Substitutions in a minibinder against an Erythrobacteraceae NlpC/P60 domain-containing protein

Target sequence: MAADNAEVSRGDALAQAAAGLIGTPFRLYGRDVETGLDCIGLLHESLRRIGISAPAPSGYRLRNSAPSRWFAAAGQYGLEQATGCDRRGDVLLVQPGPGQQHIQIIEASSEIIHAHAGIRRVVRGRRDPTLTTVARWRFPS

Starting binder sequence: QPVFKVHFKSGLDIDIYKEKDGDYTVKYKGKSFKFKPNVKTVIKLDENYLVSVKLKNNKLIAELKEA

Backbone model:
Amino acid sequence: MAADNAEVSRGDALAQAAAGLIGTPFRLYGRDVETGLDCIGLLHESLRRIGISAPAPSGYRLRNSAPSRWFAAAGQYGLEQATGCDRRGDVLLVQPGPGQQHIQIIEASSEIIHAHAGIRRVVRGRRDPTLTTVARWRFPS
Amino acid sequence: QPVFKVHFKSGLDIDIYKEKDGDYTVKYKGKSFKFKPNVKTVIKLDENYLVSVKLKNNKLIAELKEA
Repeated sequence: MAADNAEVSRGDALAQAAAGLIGTPFRLYGRDVETGLDCIGLLHESLRRIGISAPAPSGYRLRNSAPSRWFAAAGQYGLEQATGCDRRGDVLLVQPGPGQQHIQIIEASSEIIHAHAGIRRVVRGRRDPTLTTVARWRFPS
Repeated sequence: QPVFKVHFKSGLDIDIYKEKDGDYTVKYKGKSFKFKPNVKTVIKLDENYLVSVKLKNNKLIAELKEA
């Protein structure tokens, strides 16, 4: 009897949820699938879809929603800081250029899901390992 | 929206939903089977399949068995 076992981590579930949002319009400060998402909105909606939500801060000003504020919130979702190689479901904060921070969700070997301002929608892309990784978060095992 | 989608090598698929009371539901061919977190639960899906499921922390572990 060959074992027919399956293991599905919350990281796998997060990546699957993010992939299901491909095609969603991009909107700076967007938090609503129907009107658009930015990179924080993509992450928040992906987490919500796998049953993990945290309250959005009331009175939060949209112009002050830098991705670095996410450091304080990650623990509320059960994410922990991680090091080492990319794993499916990792949430990366990368710095593509000076003054630019961007959230990417690792989907597969060398693939990410992210909200792309230039393309104006959530897309699958290639992971560029030369980008500075400012932080990495992961659901603990 | 299922919180986990499970794909077995045999081709069987099951979806897992989170309930408001903190329990979980396996959905299979229109049927629902409840299980508690952190408790290994054996579910008879139909005449052909038994599945054991356990959600331990951040990982759903499932094993398919012949009924």

All structures and outcomes below were computed rather than measured, and real binding may differ.

1. N57D/I61T was predicted to be strongly deleterious. Binder loop residue N57 had grazed target R10 and S141, and strand residue I61 had grazed target A6 and E7. The mutant could not be placed reliably, and these marginal contacts did not explain why.

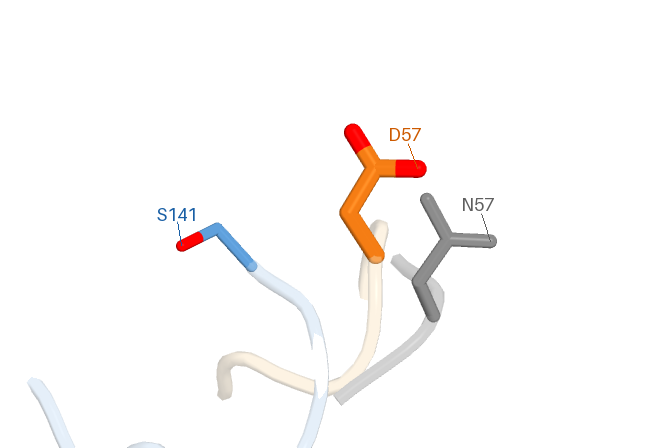
N57D beside target S141, with the old side chain gray, the new one orange and target residues blue. The close-ups each come from a single predicted structure, whose polar contacts are dashed; some don't hold up in repeat predictions, and the text doesn't count them.

2. The predicted effect of K5L/Y24F was strongly negative, leaving no dependable binding mode. Binder K5, in the first strand, had only brushed target V8 and Q16, while Y24, in the third, had hydrogen-bonded to target R10. Phenylalanine lacks the tyrosine hydroxyl, a possible cause that could not be separated from the loss of lysine.

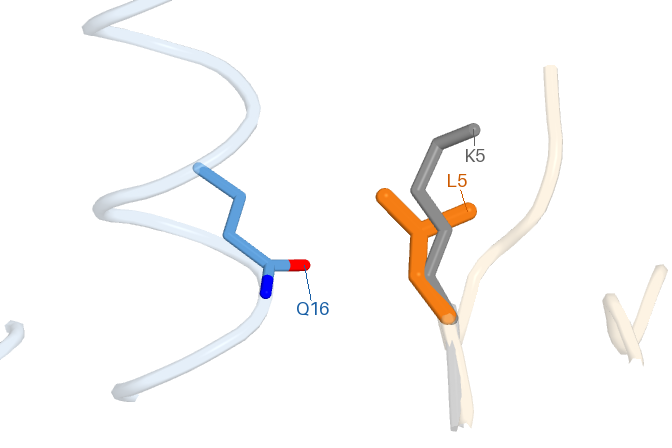
K5L near target Q16, with the mutant overlaid on the earlier pose.

3. F4V alone was predicted to be highly deleterious. From the binder's first strand, F4 had rested against target V8, R10 and A13, where a strand leads into a helix. With valine the complex became uncertain, probably because the short side chain could not cover the surface spanned by the ring.

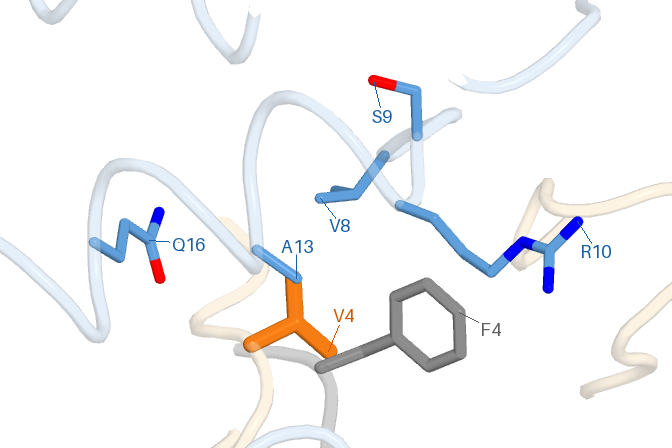
F4V with target V8, S9, R10, A13 and Q16.

4. L60I was predicted to be beneficial, and the mutant became the best design so far. In the binder's seventh strand, both leucine and isoleucine paired with target V8 through backbone hydrogen bonding. The contacts thus did not explain the gain, although β-branched isoleucine favors strands and may have steadied the pairing.

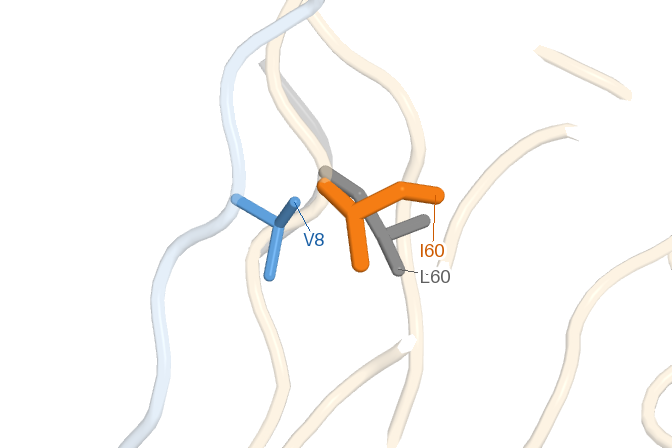
L60I beside target V8.

5. I61A/K65L had a large negative predicted effect relative to the L60I design. Both binder positions lay in the seventh strand, with I61 marginally contacting target A6 and E7, and K65 target A3. No reliable complex emerged. Alanine's lower strand propensity may have contributed, but neither substitution was isolated.

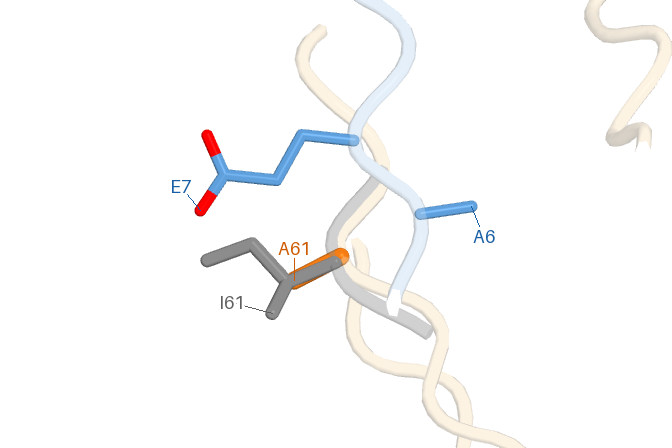
I61A near target A6 and E7, with the mutant overlaid on the earlier pose.

6. F4L/E63S was predicted to be severely deleterious, and the binder's placement became uncertain. Binder F4 had covered target V8, R10 and A13, and E63, in the seventh strand, had leaned on target A3. The result was consistent with a need for the aromatic ring, as suggested by F4V, though serine may have shared responsibility.

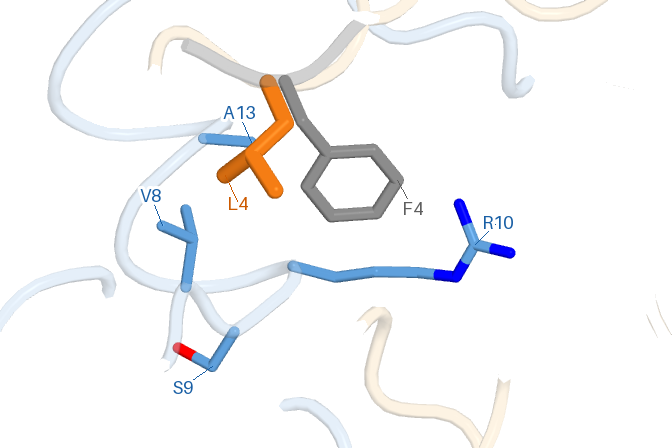
F4L with target V8, S9, R10 and A13, with the mutant overlaid on the earlier pose.

7. For F8H/E66V, the predicted effect was strongly negative, with no credible docking. Binder F8, in the first strand, had lain against target D4, N5 and A6, whereas E66 had no persistent target contact. This made the smaller, more polar histidine ring the likelier cause.

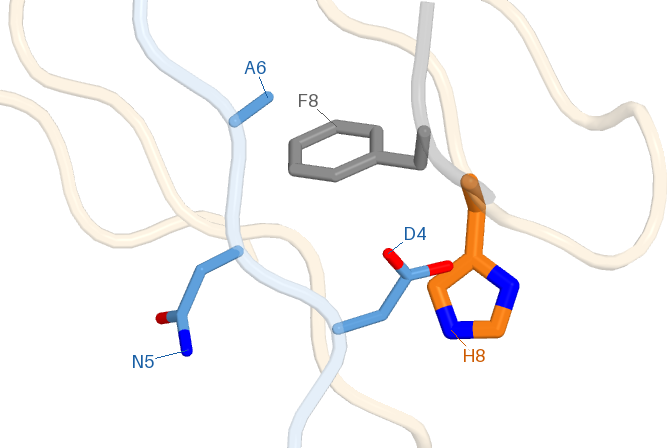
F8H with target D4, N5 and A6, with the mutant overlaid on the earlier pose.

8. K9M/E63D was predicted to be strongly deleterious. Binder loop residue K9 had formed a backbone hydrogen bond with target D4, and E63 had touched target A3. The mutant adopted a different pose: M9 lay against target C39, L62, Q101 and H102, with a backbone hydrogen bond to H102, and D63 skimmed target R63. These new contacts evidently did not compensate for the original arrangement.

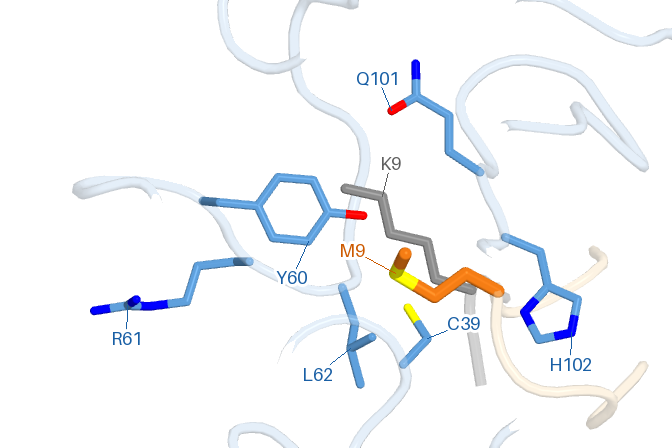
K9M with target C39, Y60, R61, L62, Q101 and H102, with the old binder overlaid on the new pose.

9. The predicted effect of V3A/I61T was positive, and both substitutions were carried forward. Binder A3, in the first strand, retained valine's contact with target helix residue I50. Binder T61 settled against target E7, which isoleucine had only grazed. Threonine keeps β-branching and adds polarity, which may suit a neighboring glutamate, but the credit could not be assigned. Its tolerance here cast suspicion on N57D in mutant 1, although the background differed.

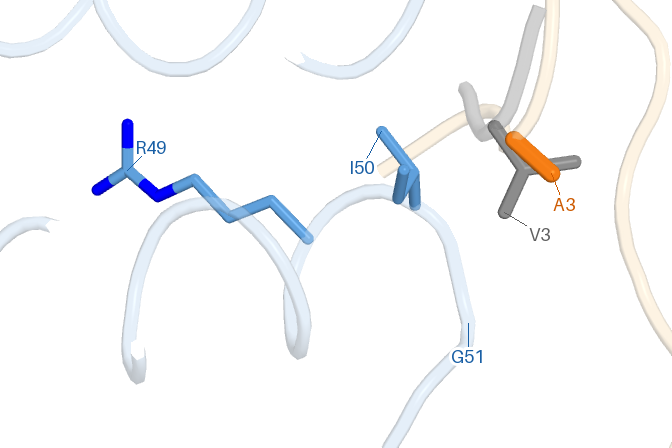
V3A with target R49, I50 and G51.

10. Q1S/E66P was predicted to be beneficial and gave the new best design so far. At the binder's N-terminus, Q1 had rested against target R49, whereas S1 hydrogen-bonded to that residue's backbone. Neither glutamate nor proline at binder position 66 contacted the target consistently. The new hydrogen bond was a plausible source of the gain, though an indirect proline effect remained possible.

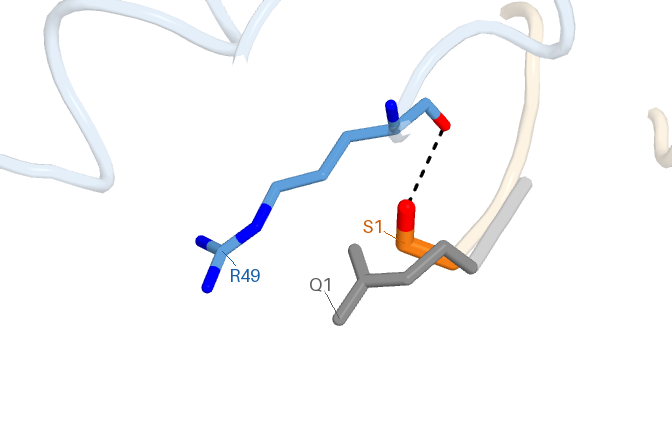
Q1S beside target R49.

11. K40E/E63Q was predicted to be roughly neutral and was not retained. Binder loop position 40 had no lasting target contact with either charge. Binder E63 had touched target A3 and N5; Q63 lost A3 but stayed against N5 and hydrogen-bonded to it, while binder P66 gained contact with target M1. The new contacts brought no evident net benefit.

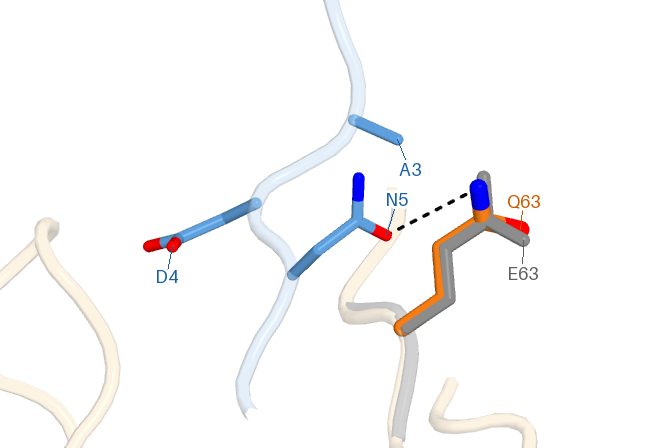
E63Q with target A3, D4 and N5.

12. F8L/L64I had a negative predicted effect, although the pose survived. Binder L8 kept phenylalanine's contacts with target D4 and A6 and added N5. In the seventh strand, I64 preserved backbone pairing with target D4 and also pressed against it, while binder E63 lost target A3. Leucine may have fitted less well than a flat ring, but the contacts did not settle the cause.

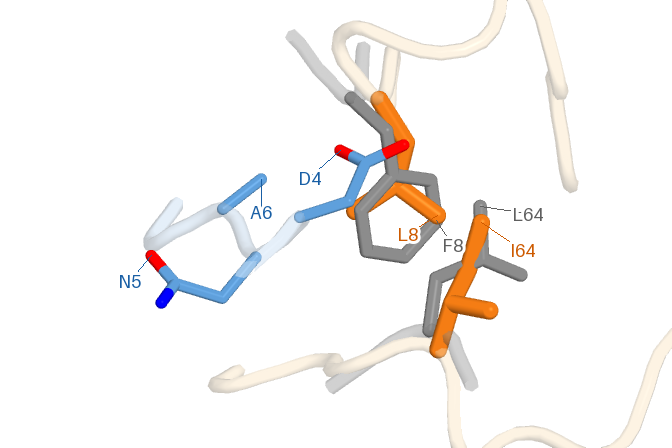
F8L and L64I with target D4, N5 and A6.

13. Y24L/N58K was predicted to be highly deleterious, yielding no trustworthy complex. Binder Y24 by then only brushed target R10. Loop residue N58, however, had paired backbones with target R10, made a further hydrogen bond to it, touched F139 and hydrogen-bonded to the P140 backbone. A long, positive lysine probably could not replace the compact amide beside an arginine, though Y24L may also have mattered.

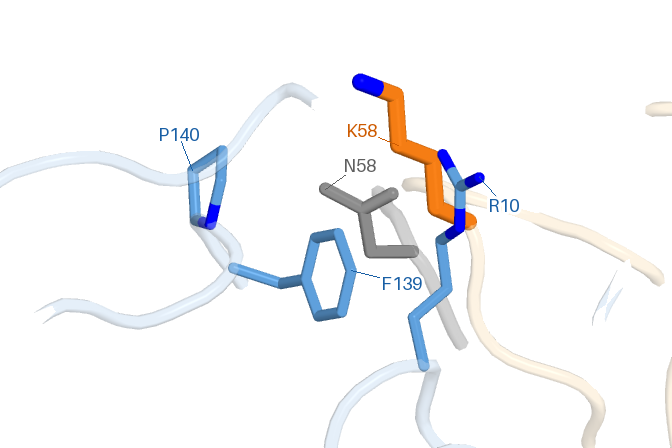
N58K with target R10, F139 and P140.

14. The predicted effect of F8G/K65R was strongly negative, and the pose was no longer well defined. Binder F8 had covered target D4 and A6, while K65 had no stable target contact. Glycine removes the side chain and loosens strands, making it a more probable cause than the conservative arginine.

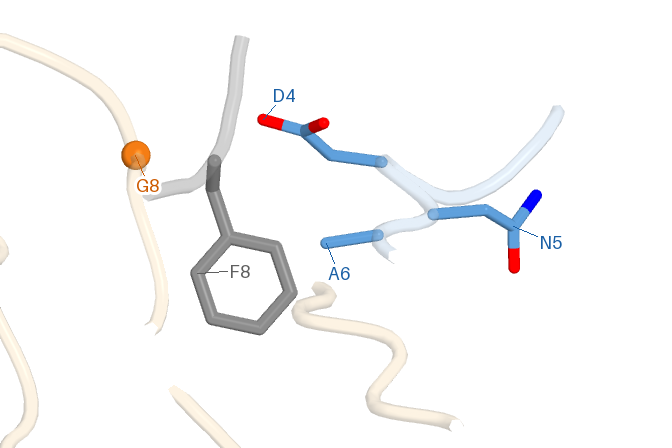
F8G with target D4, N5 and A6, with the mutant overlaid on the earlier pose.

15. N57S/E63Y was predicted to be about neutral, so the best design so far was unchanged. Binder S57 touched target S141, as asparagine had. Binder Y63 kept the contact with target N5 but not A3, and T61 lost target E7. These side-chain contacts therefore appeared dispensable in this combination.

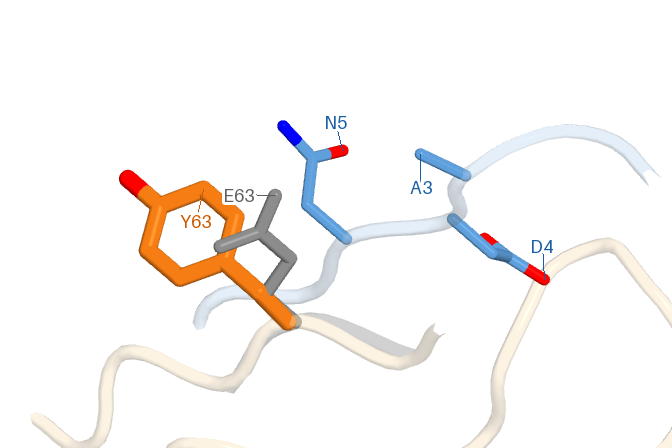
E63Y with target A3, D4 and N5.

16. F4L/E63D was predicted to be severely deleterious and could not be docked with confidence. Binder F4 had contacted target V8, R10 and A13, and E63 target A3 and N5. Both substitutions had appeared in earlier unfavorable pairs. Loss of the ring may have sufficed, but aspartate also suits strands poorly.

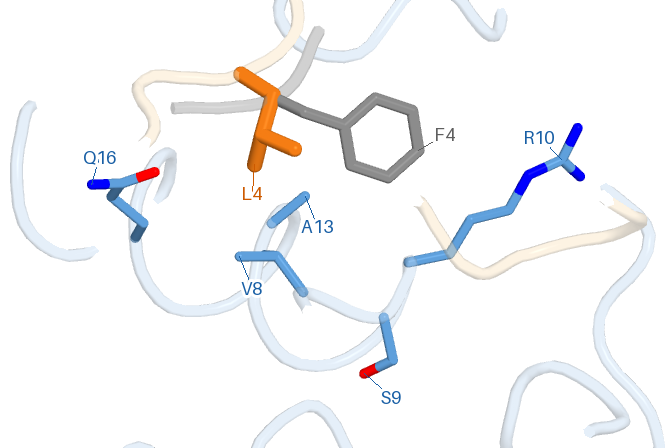
F4L with target V8, S9, R10, A13 and Q16.

17. A3D alone had a large negative predicted effect, leaving the binder without a reliable position. Binder A3, like valine before it, had sat against target I50. Aspartate presumably brought a charge against this nonpolar side chain, where shedding water would be costly.

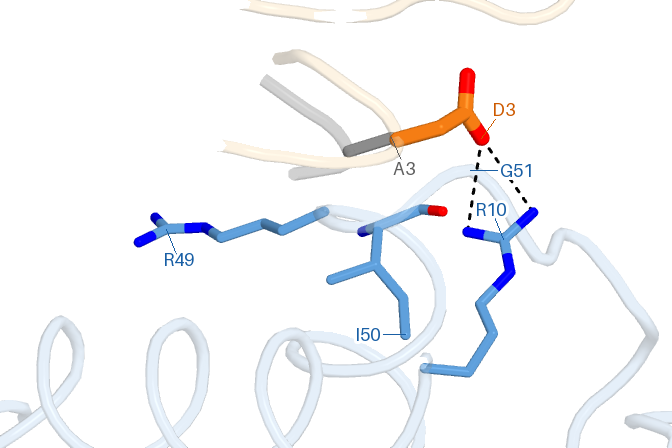
A3D with target R10, R49, I50 and G51.

The best design overall was mutant 10, carrying Q1S/V3A/L60I/I61T/E66P. It was predicted to be far better than the starting binder, with a confidently modelled interface.

Final binder sequence: SPAFKVHFKSGLDIDIYKEKDGDYTVKYKGKSFKFKPNVKTVIKLDENYLVSVKLKNNKITAELKPA

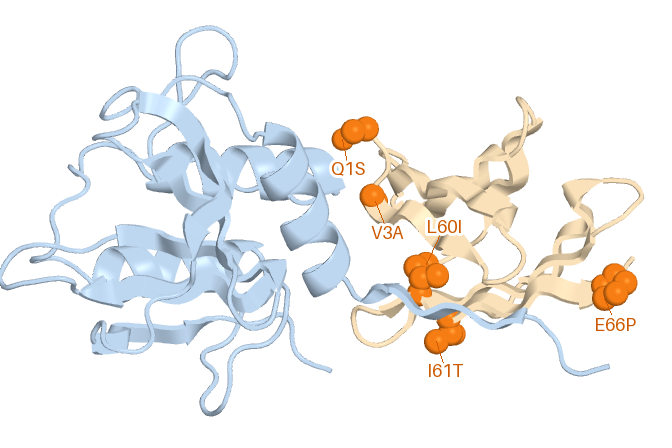
The final complex, with the target pale blue, the binder pale orange and side chains that differ from the start as orange spheres.

The predictions favored a binder that paired with the target's N-terminal strand, with binder N58, I60, A62 and L64 bonding backbone to backbone with target R10, V8, A6 and D4, respectively. Strand-forming residues suited this edge, notably isoleucine at 60, and threonine was accommodated at 61. Binder K9 and S10 also hydrogen-bonded to target D4, K59 formed a salt bridge with target E7, and K18 bonded to the target G51 backbone, although their individual contributions were not tested.

Among binder side chains, the predictions favored phenylalanine at 4 against target V8, R10 and A13, and a small nonpolar residue at 3 against target I50. Evidence from paired substitutions also supported phenylalanine at 8 over target D4 and A6, asparagine at 58 between target R10 and the C-terminal loop, and serine at 1 beside target R49. Binder position 63 tolerated glutamate, glutamine or tyrosine. The clearest changes to avoid were shrinking binder F4 and placing aspartate at binder position 3. Replacing binder F8, K9, Y24 or N58, or introducing aspartate at 57 or 63, was also disfavored, though only ever tested alongside another substitution.